The surface we set out from was a patch of beta strands and neighbouring loops on a CUB domain of rat cubilin. It offered backbone edges for pairing, a cluster of aromatic and other nonpolar side chains, and several charges. A 63-residue minibinder covered it.

The target sequence: CGGTYNATSTPQNASSPHLSNIGRPYSTCTWVIAAPPQQQVQITVWDLQLPSQDCSQSYLELQDSVQTGGNRVTQFCGANYTTLPVFYSSMSTAVVVFKSGVLNRNSQVQFSYQIA

The starting binder: LRRRIKGTTRLRLPAPAGTTLRLRRRDAPGPVTLFHFPEPTPNFGIVFKDADPDDDYELERIQ

A model of the two together, with the target as the first chain:
Amino acid sequence: CGGTYNATSTPQNASSPHLSNIGRPYSTCTWVIAAPPQQQVQITVWDLQLPSQDCSQSYLELQDSVQTGGNRVTQFCGANYTTLPVFYSSMSTAVVVFKSGVLNRNSQVQFSYQIA
Amino acid sequence: LRRRIKGTTRLRLPAPAGTTLRLRRRDAPGPVTLFHFPEPTPNFGIVFKDADPDDDYELERIQ
């Protein structure tokens, strides 16, 4: 799951694997989303299921590269999320990290990405 | 709302529909990260993690 993807002007969808029976413990998916130079990435998370309250075991992270090479990291965990904000990166690259917990059959992320 | 972000910072906040939050470096100009809430989120929890412990950021509601 995950990989490197190019954002376009048309929304593209990505999702964690659908695990109808048993998921793998501590699975991590990483999506690297790149827009053309001088343009930014818009990410809309429209489904986020995090069954564990333990932030060390399950979370969604949005990572934003900054001009000096550092990353701004925003993590969602520890509660039920029925809606999330629309995320706009500061530069042309954003990273989505989804980690599922030990009992991950109810863990899910679905999001779209596009040029902002 | 205006909140300094240093190190690992955990927030819980209400975000009415239409809220926009801006995350920017506090002591320098530069690119900003935006979070826009199209729907009401009355008990939103968020954790900012520090990629550089010397960085000093500000989260501000601009809408």

Every structure and every effect on binding here came from computation, with nothing measured by experiment.

The binder's fourth strand paired with target Val86 and Tyr88, and its fifth with target Val73 and Gln75. Binder Phe35, Phe37, Phe44 and Ile46 together covered target Thr74, Phe76, Pro85 and Phe87. Each candidate was made from the working design, initially this starting binder, and took over only if predicted to bind better.

## Candidate 1

Putting alanine in place of Thr33, isoleucine in place of both Leu34 and Val47, and tyrosine in place of Ile46 was predicted to make binding far weaker. No reliable complex emerged. Alanine could not supply threonine's hydrogen bonds to target Asp64 and Arg72, but with both pairing strands altered, no single replacement could be blamed.

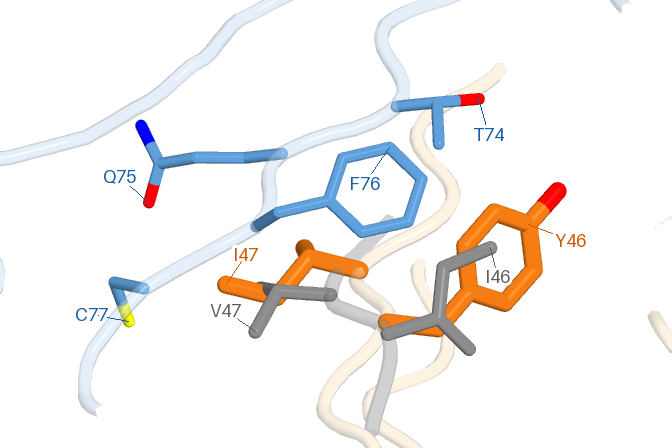
Isoleucine in place of Val47 and tyrosine in place of Ile46, with old side chains gray, new ones orange, and target Thr74, Gln75 and Phe76 blue. In every panel, a dashed line is a polar contact in that particular model; the text goes by what most predictions agree on, which may be fewer bonds.

## Candidate 2

Bearing methionine in place of Val32 and asparagine in place of Thr33, the binder was expected to hold much less strongly. Val32 had only grazed the target, whereas Thr33 had combined hydrogen bonding with packing against target Phe87. Without a dependable pose, the new contacts were unknown.

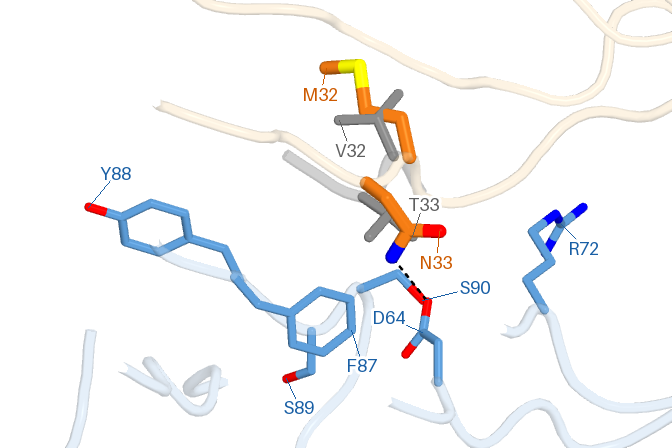
Methionine in place of Val32 and asparagine in place of Thr33, near target Asp64, Arg72 and Tyr88.

## Candidate 3

The variant with phenylalanine in place of His36 showed essentially unchanged predicted binding. Histidine had paired through its backbone with target Val86. Phenylalanine kept that link, added one to target Tyr88 and lay against the nonpolar cluster. However, the binder shifted, losing contacts that included hydrogen bonds to target Thr83 and Gln75, which probably cancelled the gain. His36 stayed.

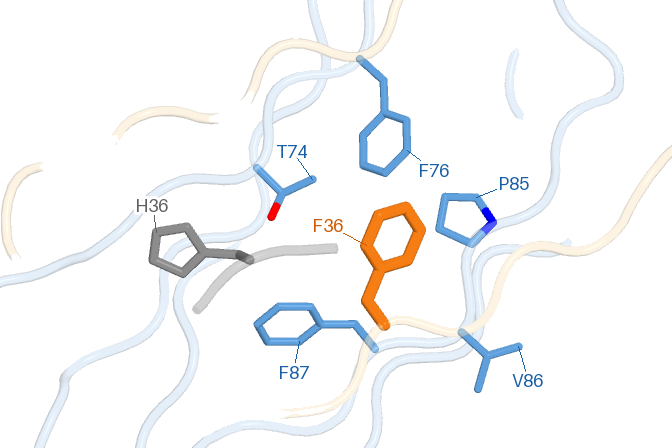
Phenylalanine in place of His36, near target Phe76, Pro85 and Phe87, with the old binder laid onto the new pose.

## Candidate 4

Introducing isoleucine in place of Thr33 was predicted to weaken binding greatly, and the binder could not be placed with confidence. Isoleucine shares threonine's branched shape but lacks the hydroxyl, suggesting that target Asp64 and Arg72 needed a polar partner.

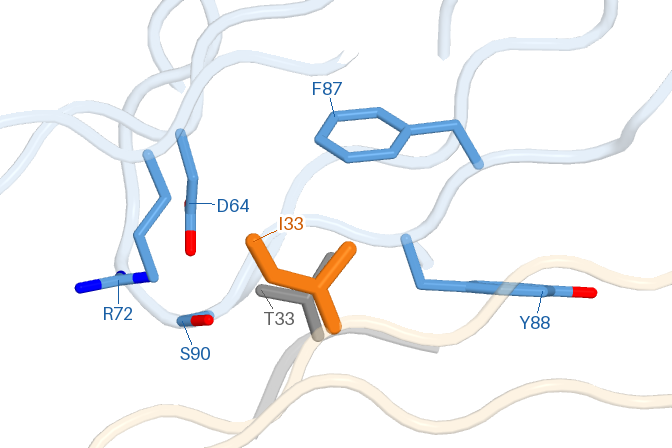
Isoleucine in place of Thr33, beside target Asp64, Arg72 and Phe87.

## Candidate 5

With glutamine in place of Pro31, phenylalanine in place of Leu34, threonine in place of Glu39 and alanine in place of Tyr57, the modelled binder bound far less strongly. The original residues had touched target Arg72, Thr83, Tyr88, Ser90 and Met91. No trustworthy structure showed which disturbance mattered.

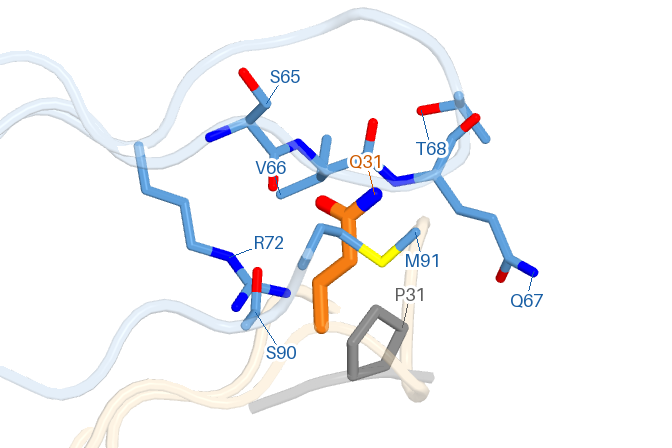
Glutamine in place of Pro31, laid onto the earlier pose near target Arg72, Ser90 and Met91.

## Candidate 6

A variant with leucine in place of Pro31, glutamine in place of Thr33, valine in place of Phe37 and threonine in place of Ile46 showed sharply reduced predicted binding. Its pose was uncertain. Besides altering the partners of target Arg72, it shrank side chains that had covered target Pro85, Thr74 and Phe76, and either change might have hurt.

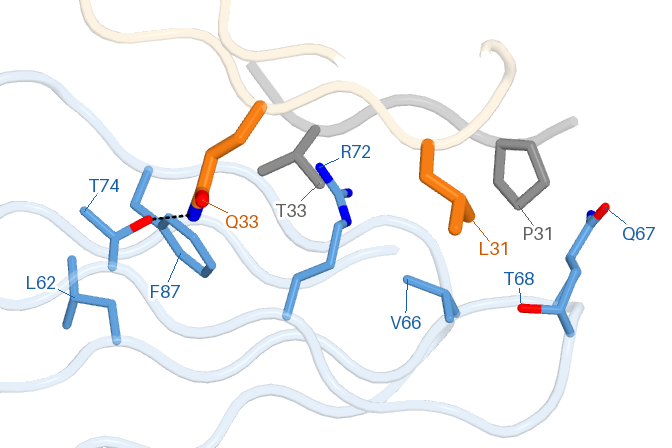
Leucine in place of Pro31 and glutamine in place of Thr33, near target Val66, Arg72 and Phe87.

## Candidate 7

Putting valine in place of Glu58 was predicted to tighten binding, and this became the working design. Neither residue steadily touched the target. Elsewhere, binder Tyr57 gained a hydrogen bond to target Arg72, although binder Arg25 brought a like charge near that arginine. Valine suits beta strands and may have steadied the binder's sixth, making the benefit indirect.

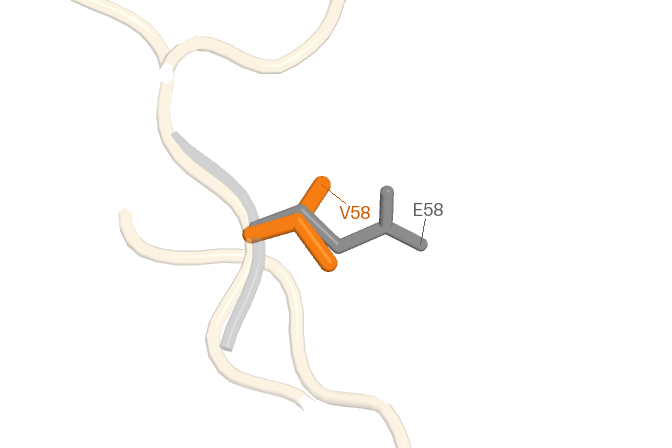
Valine in place of Glu58, with no target residue close enough to draw.

## Candidate 8

Bearing asparagine in place of Phe48, the binder was expected to bind much more weakly. The ring had only brushed target Val73 and Thr74, and asparagine still brushed the former. Yet binder Ile46 lost its packing against target Phe76, and binder Gly45 its hydrogen bond to target Tyr81. Perhaps the nonpolar side chain had helped position the fifth strand.

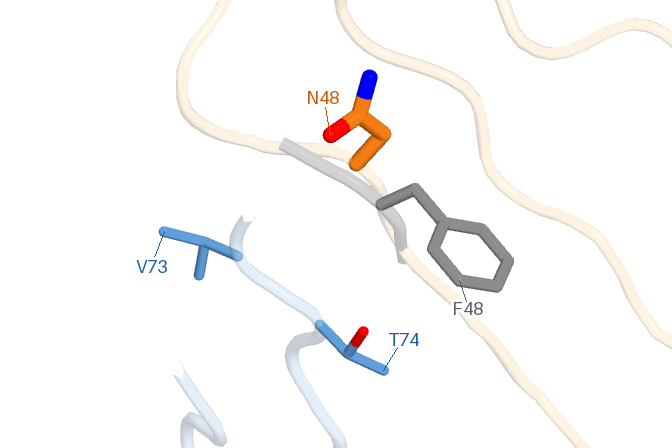
Asparagine in place of Phe48, beside target Val73 and Thr74.

## Candidate 9

The variant with glutamate in place of Phe48 showed greatly reduced computed binding. Glutamate made no lasting target contact, and amid other small rearrangements, binder Tyr57 lost its hydrogen bond to target Arg72. Two polar replacements now pointed to a need for hydrophobic character here.

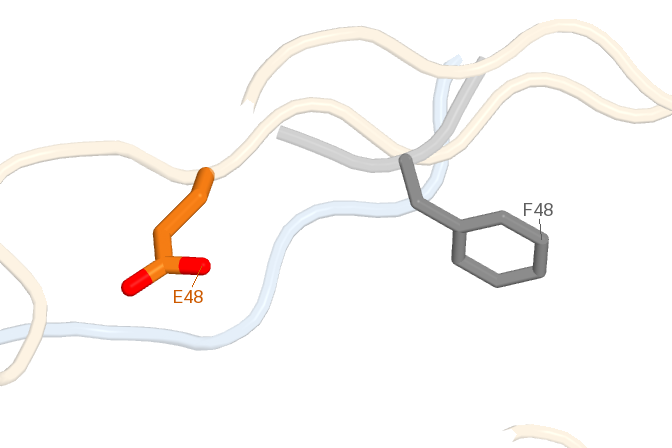
Glutamate in place of Phe48, with the old binder laid onto the new pose and no target residue near enough to draw.

## Candidate 10

Introducing isoleucine in place of Thr33 and glutamine in place of Leu34 was predicted to make binding far weaker, with no convincing pose. The hydroxyl serving target Asp64 and Arg72 was gone again, this time along with the leucine that had rested on target Tyr88.

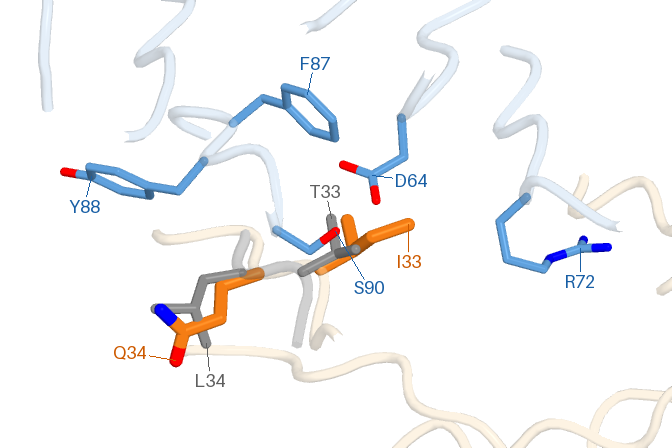
Isoleucine in place of Thr33 and glutamine in place of Leu34, near target Asp64, Arg72 and Tyr88.

## Candidate 11

Carrying lysine in place of Arg12, alanine in place of Phe35, glutamine in place of Glu39 and arginine in place of Lys49, the binder was computed to bind far less strongly. Its placement was unreliable. Losing the ring over target Thr74, Pro85 and Phe87 was a plausible cause, but the partners of target Gly78 and Glu61 had changed too.

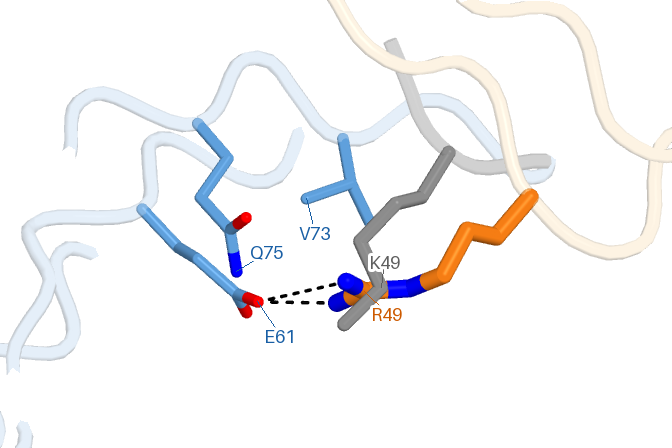
Arginine in place of Lys49, beside target Glu61, Val73 and Gln75.

## Candidate 12

The variant with alanine in place of both Leu34 and Gly45, asparagine in place of Phe37 and histidine in place of Asp50 showed much poorer predicted binding. It removed side chains that had covered target Tyr88 and Pro85, and enlarged the glycine bonded to target Tyr81. No credible complex emerged, and the effects could not be separated.

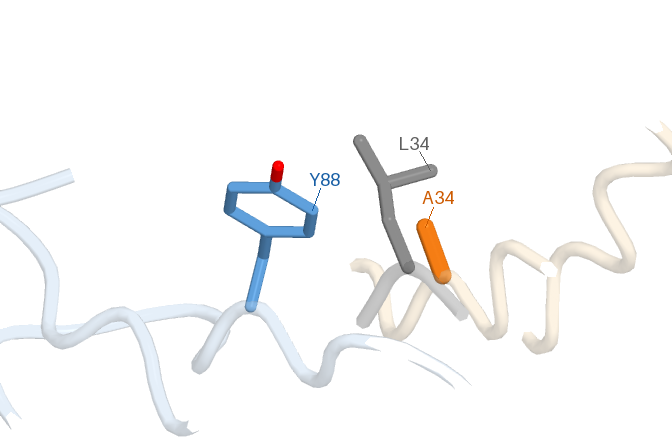
Alanine in place of Leu34, laid onto the earlier pose beside target Tyr88.

## Candidate 13

Putting isoleucine in place of Lys49 was expected to weaken binding severely, and left the pose in doubt. Lysine had formed a salt bridge with target Glu61 while lying along target Val73 and Gln75. Short, branched and uncharged, isoleucine presumably could not do both jobs.

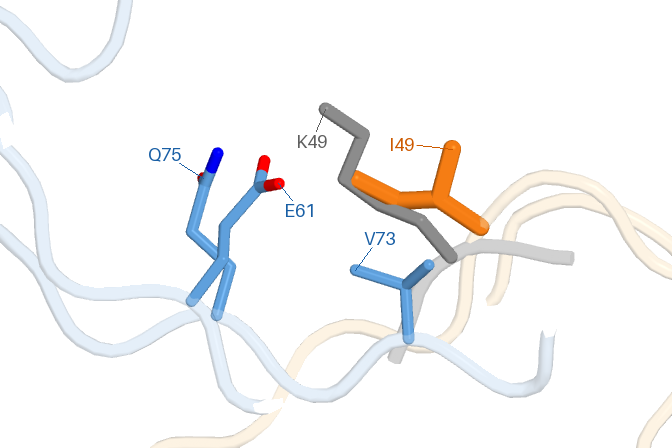
Isoleucine in place of Lys49, near target Glu61, Val73 and Gln75.

## Candidate 14

Bearing tyrosine in place of His36 and valine in place of Thr41, the binder was predicted to bind more strongly, and both joined Val58 in the working design. Tyrosine kept the backbone pairing with target Val86 and also packed against it. Valine exchanged a hydrogen bond to target Thr83 for packing. Added nonpolar contact may have helped, though contacts moved elsewhere too and neither replacement was tested alone.

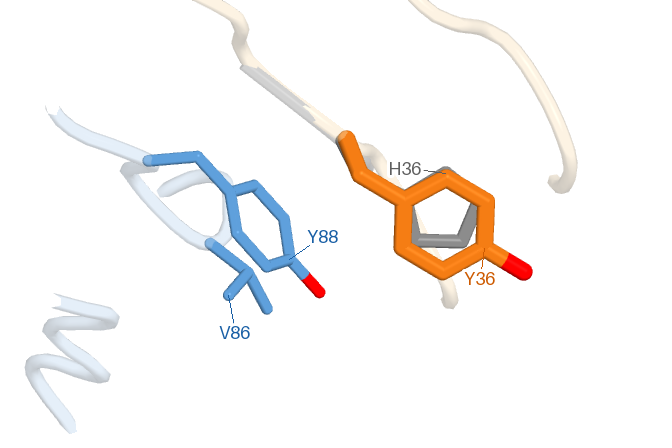
Tyrosine in place of His36, beside target Val86 and Tyr88.

## Candidate 15

The variant with tyrosine in place of Leu34 showed far weaker modelled binding. Like leucine, tyrosine paired with target Tyr88 and rested against it, so the local contacts did not explain the drop. Its bulk may have nudged the interface, since binder Leu23, Thr33 and Phe48 lost contacts while others gained them.

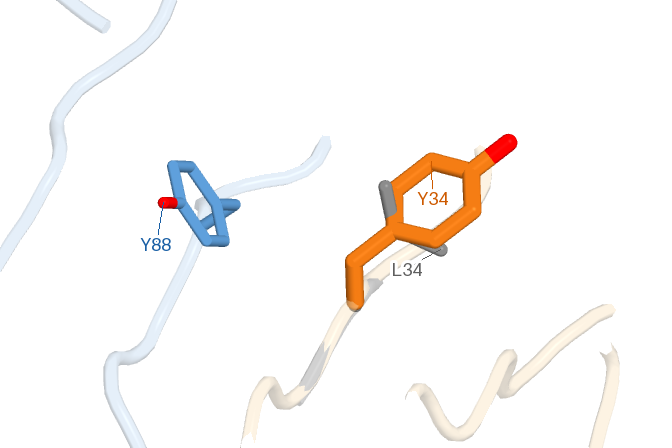
Tyrosine in place of Leu34, beside target Tyr88.

## Candidate 16

Introducing phenylalanine in place of Pro31 and isoleucine in place of Val32 was predicted to loosen binding greatly, with no dependable pose. Proline had sat against target Val66, its backbone bonded to target Arg72. Larger side chains, or the loss of proline's rigidity, may have upset this loop.

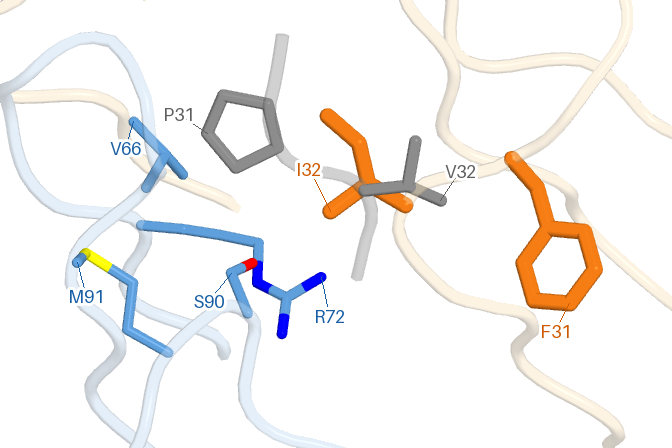
Phenylalanine in place of Pro31 and isoleucine in place of Val32, near target Val66, Arg72 and Ser90.

## Candidate 17

With isoleucine in place of Leu13, lysine in place of Glu39, valine in place of Phe48 and glutamate in place of Asp56, the binder was expected to bind more strongly. All four entered the working design. Valine stayed hydrophobic but touched target Thr74 more lightly than the ring had, and the other positions made little or no contact. Binder Arg10 gained a hydrogen bond to the backbone of target Cys77, a possible benefit traceable to no single replacement.

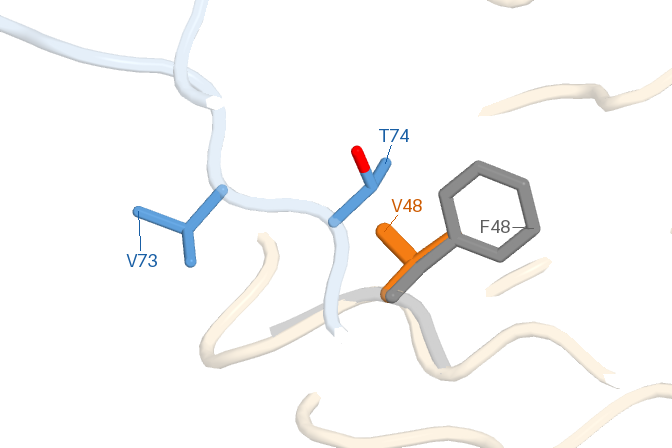
Valine in place of Phe48, beside target Val73 and Thr74.

## Candidate 18

The variant with asparagine in place of Thr33 showed greatly reduced predicted binding. Asparagine kept the hydrogen bonds to target Asp64 and Arg72 and added one to the backbone of target Tyr88. However, packing against target Asp64 disappeared, as did contacts elsewhere with target Val66, Cys77 and Tyr81. Threonine's shape apparently mattered along with its polarity.

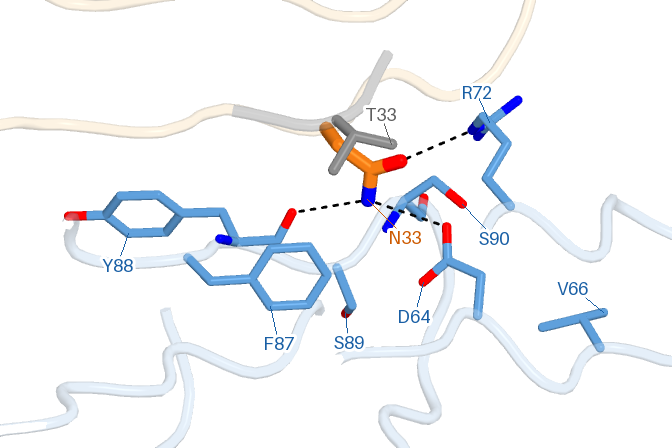
Asparagine in place of Thr33, near target Asp64, Arg72, Phe87 and Tyr88.

## What this surface favored

The best design overall was candidate 17, which also carried the replacements from candidates 7 and 14 and was predicted to bind far better than the start.

Its sequence: LRRRIKGTTRLRIPAPAGTTLRLRRRDAPGPVTLFYFPKPVPNFGIVVKDADPDDEYVLERIQ

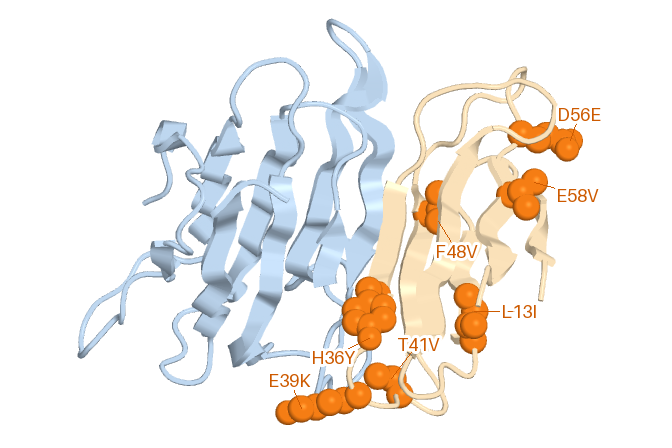
The final complex, with the target pale blue, the binder pale orange and side chains that differ from the start as orange spheres.

The predictions favored a binder that paired two strands with the target, through binder positions 34 and 36 on one and 47 and 49 on the other. Large nonpolar side chains at binder positions 35, 37, 44 and 46 covered the cluster around target Phe76, Pro85 and Phe87, although none was varied alone. Single replacements supported keeping binder Thr33 for its compact fit and hydrogen bonds to target Asp64 and Arg72, binder Leu34 against target Tyr88, and binder Lys49 opposite target Glu61.

Around that core, the predictions favored valine at binder position 58, tyrosine at 36 together with valine at 41, and a hydrophobic residue at 48. Keeping Pro31 looked prudent, though it was only changed in combination. They argued against polar residues at 48, tyrosine at 34, an uncharged branched residue at 49, and every tested substitute for Thr33, even one that preserved its hydrogen bonds.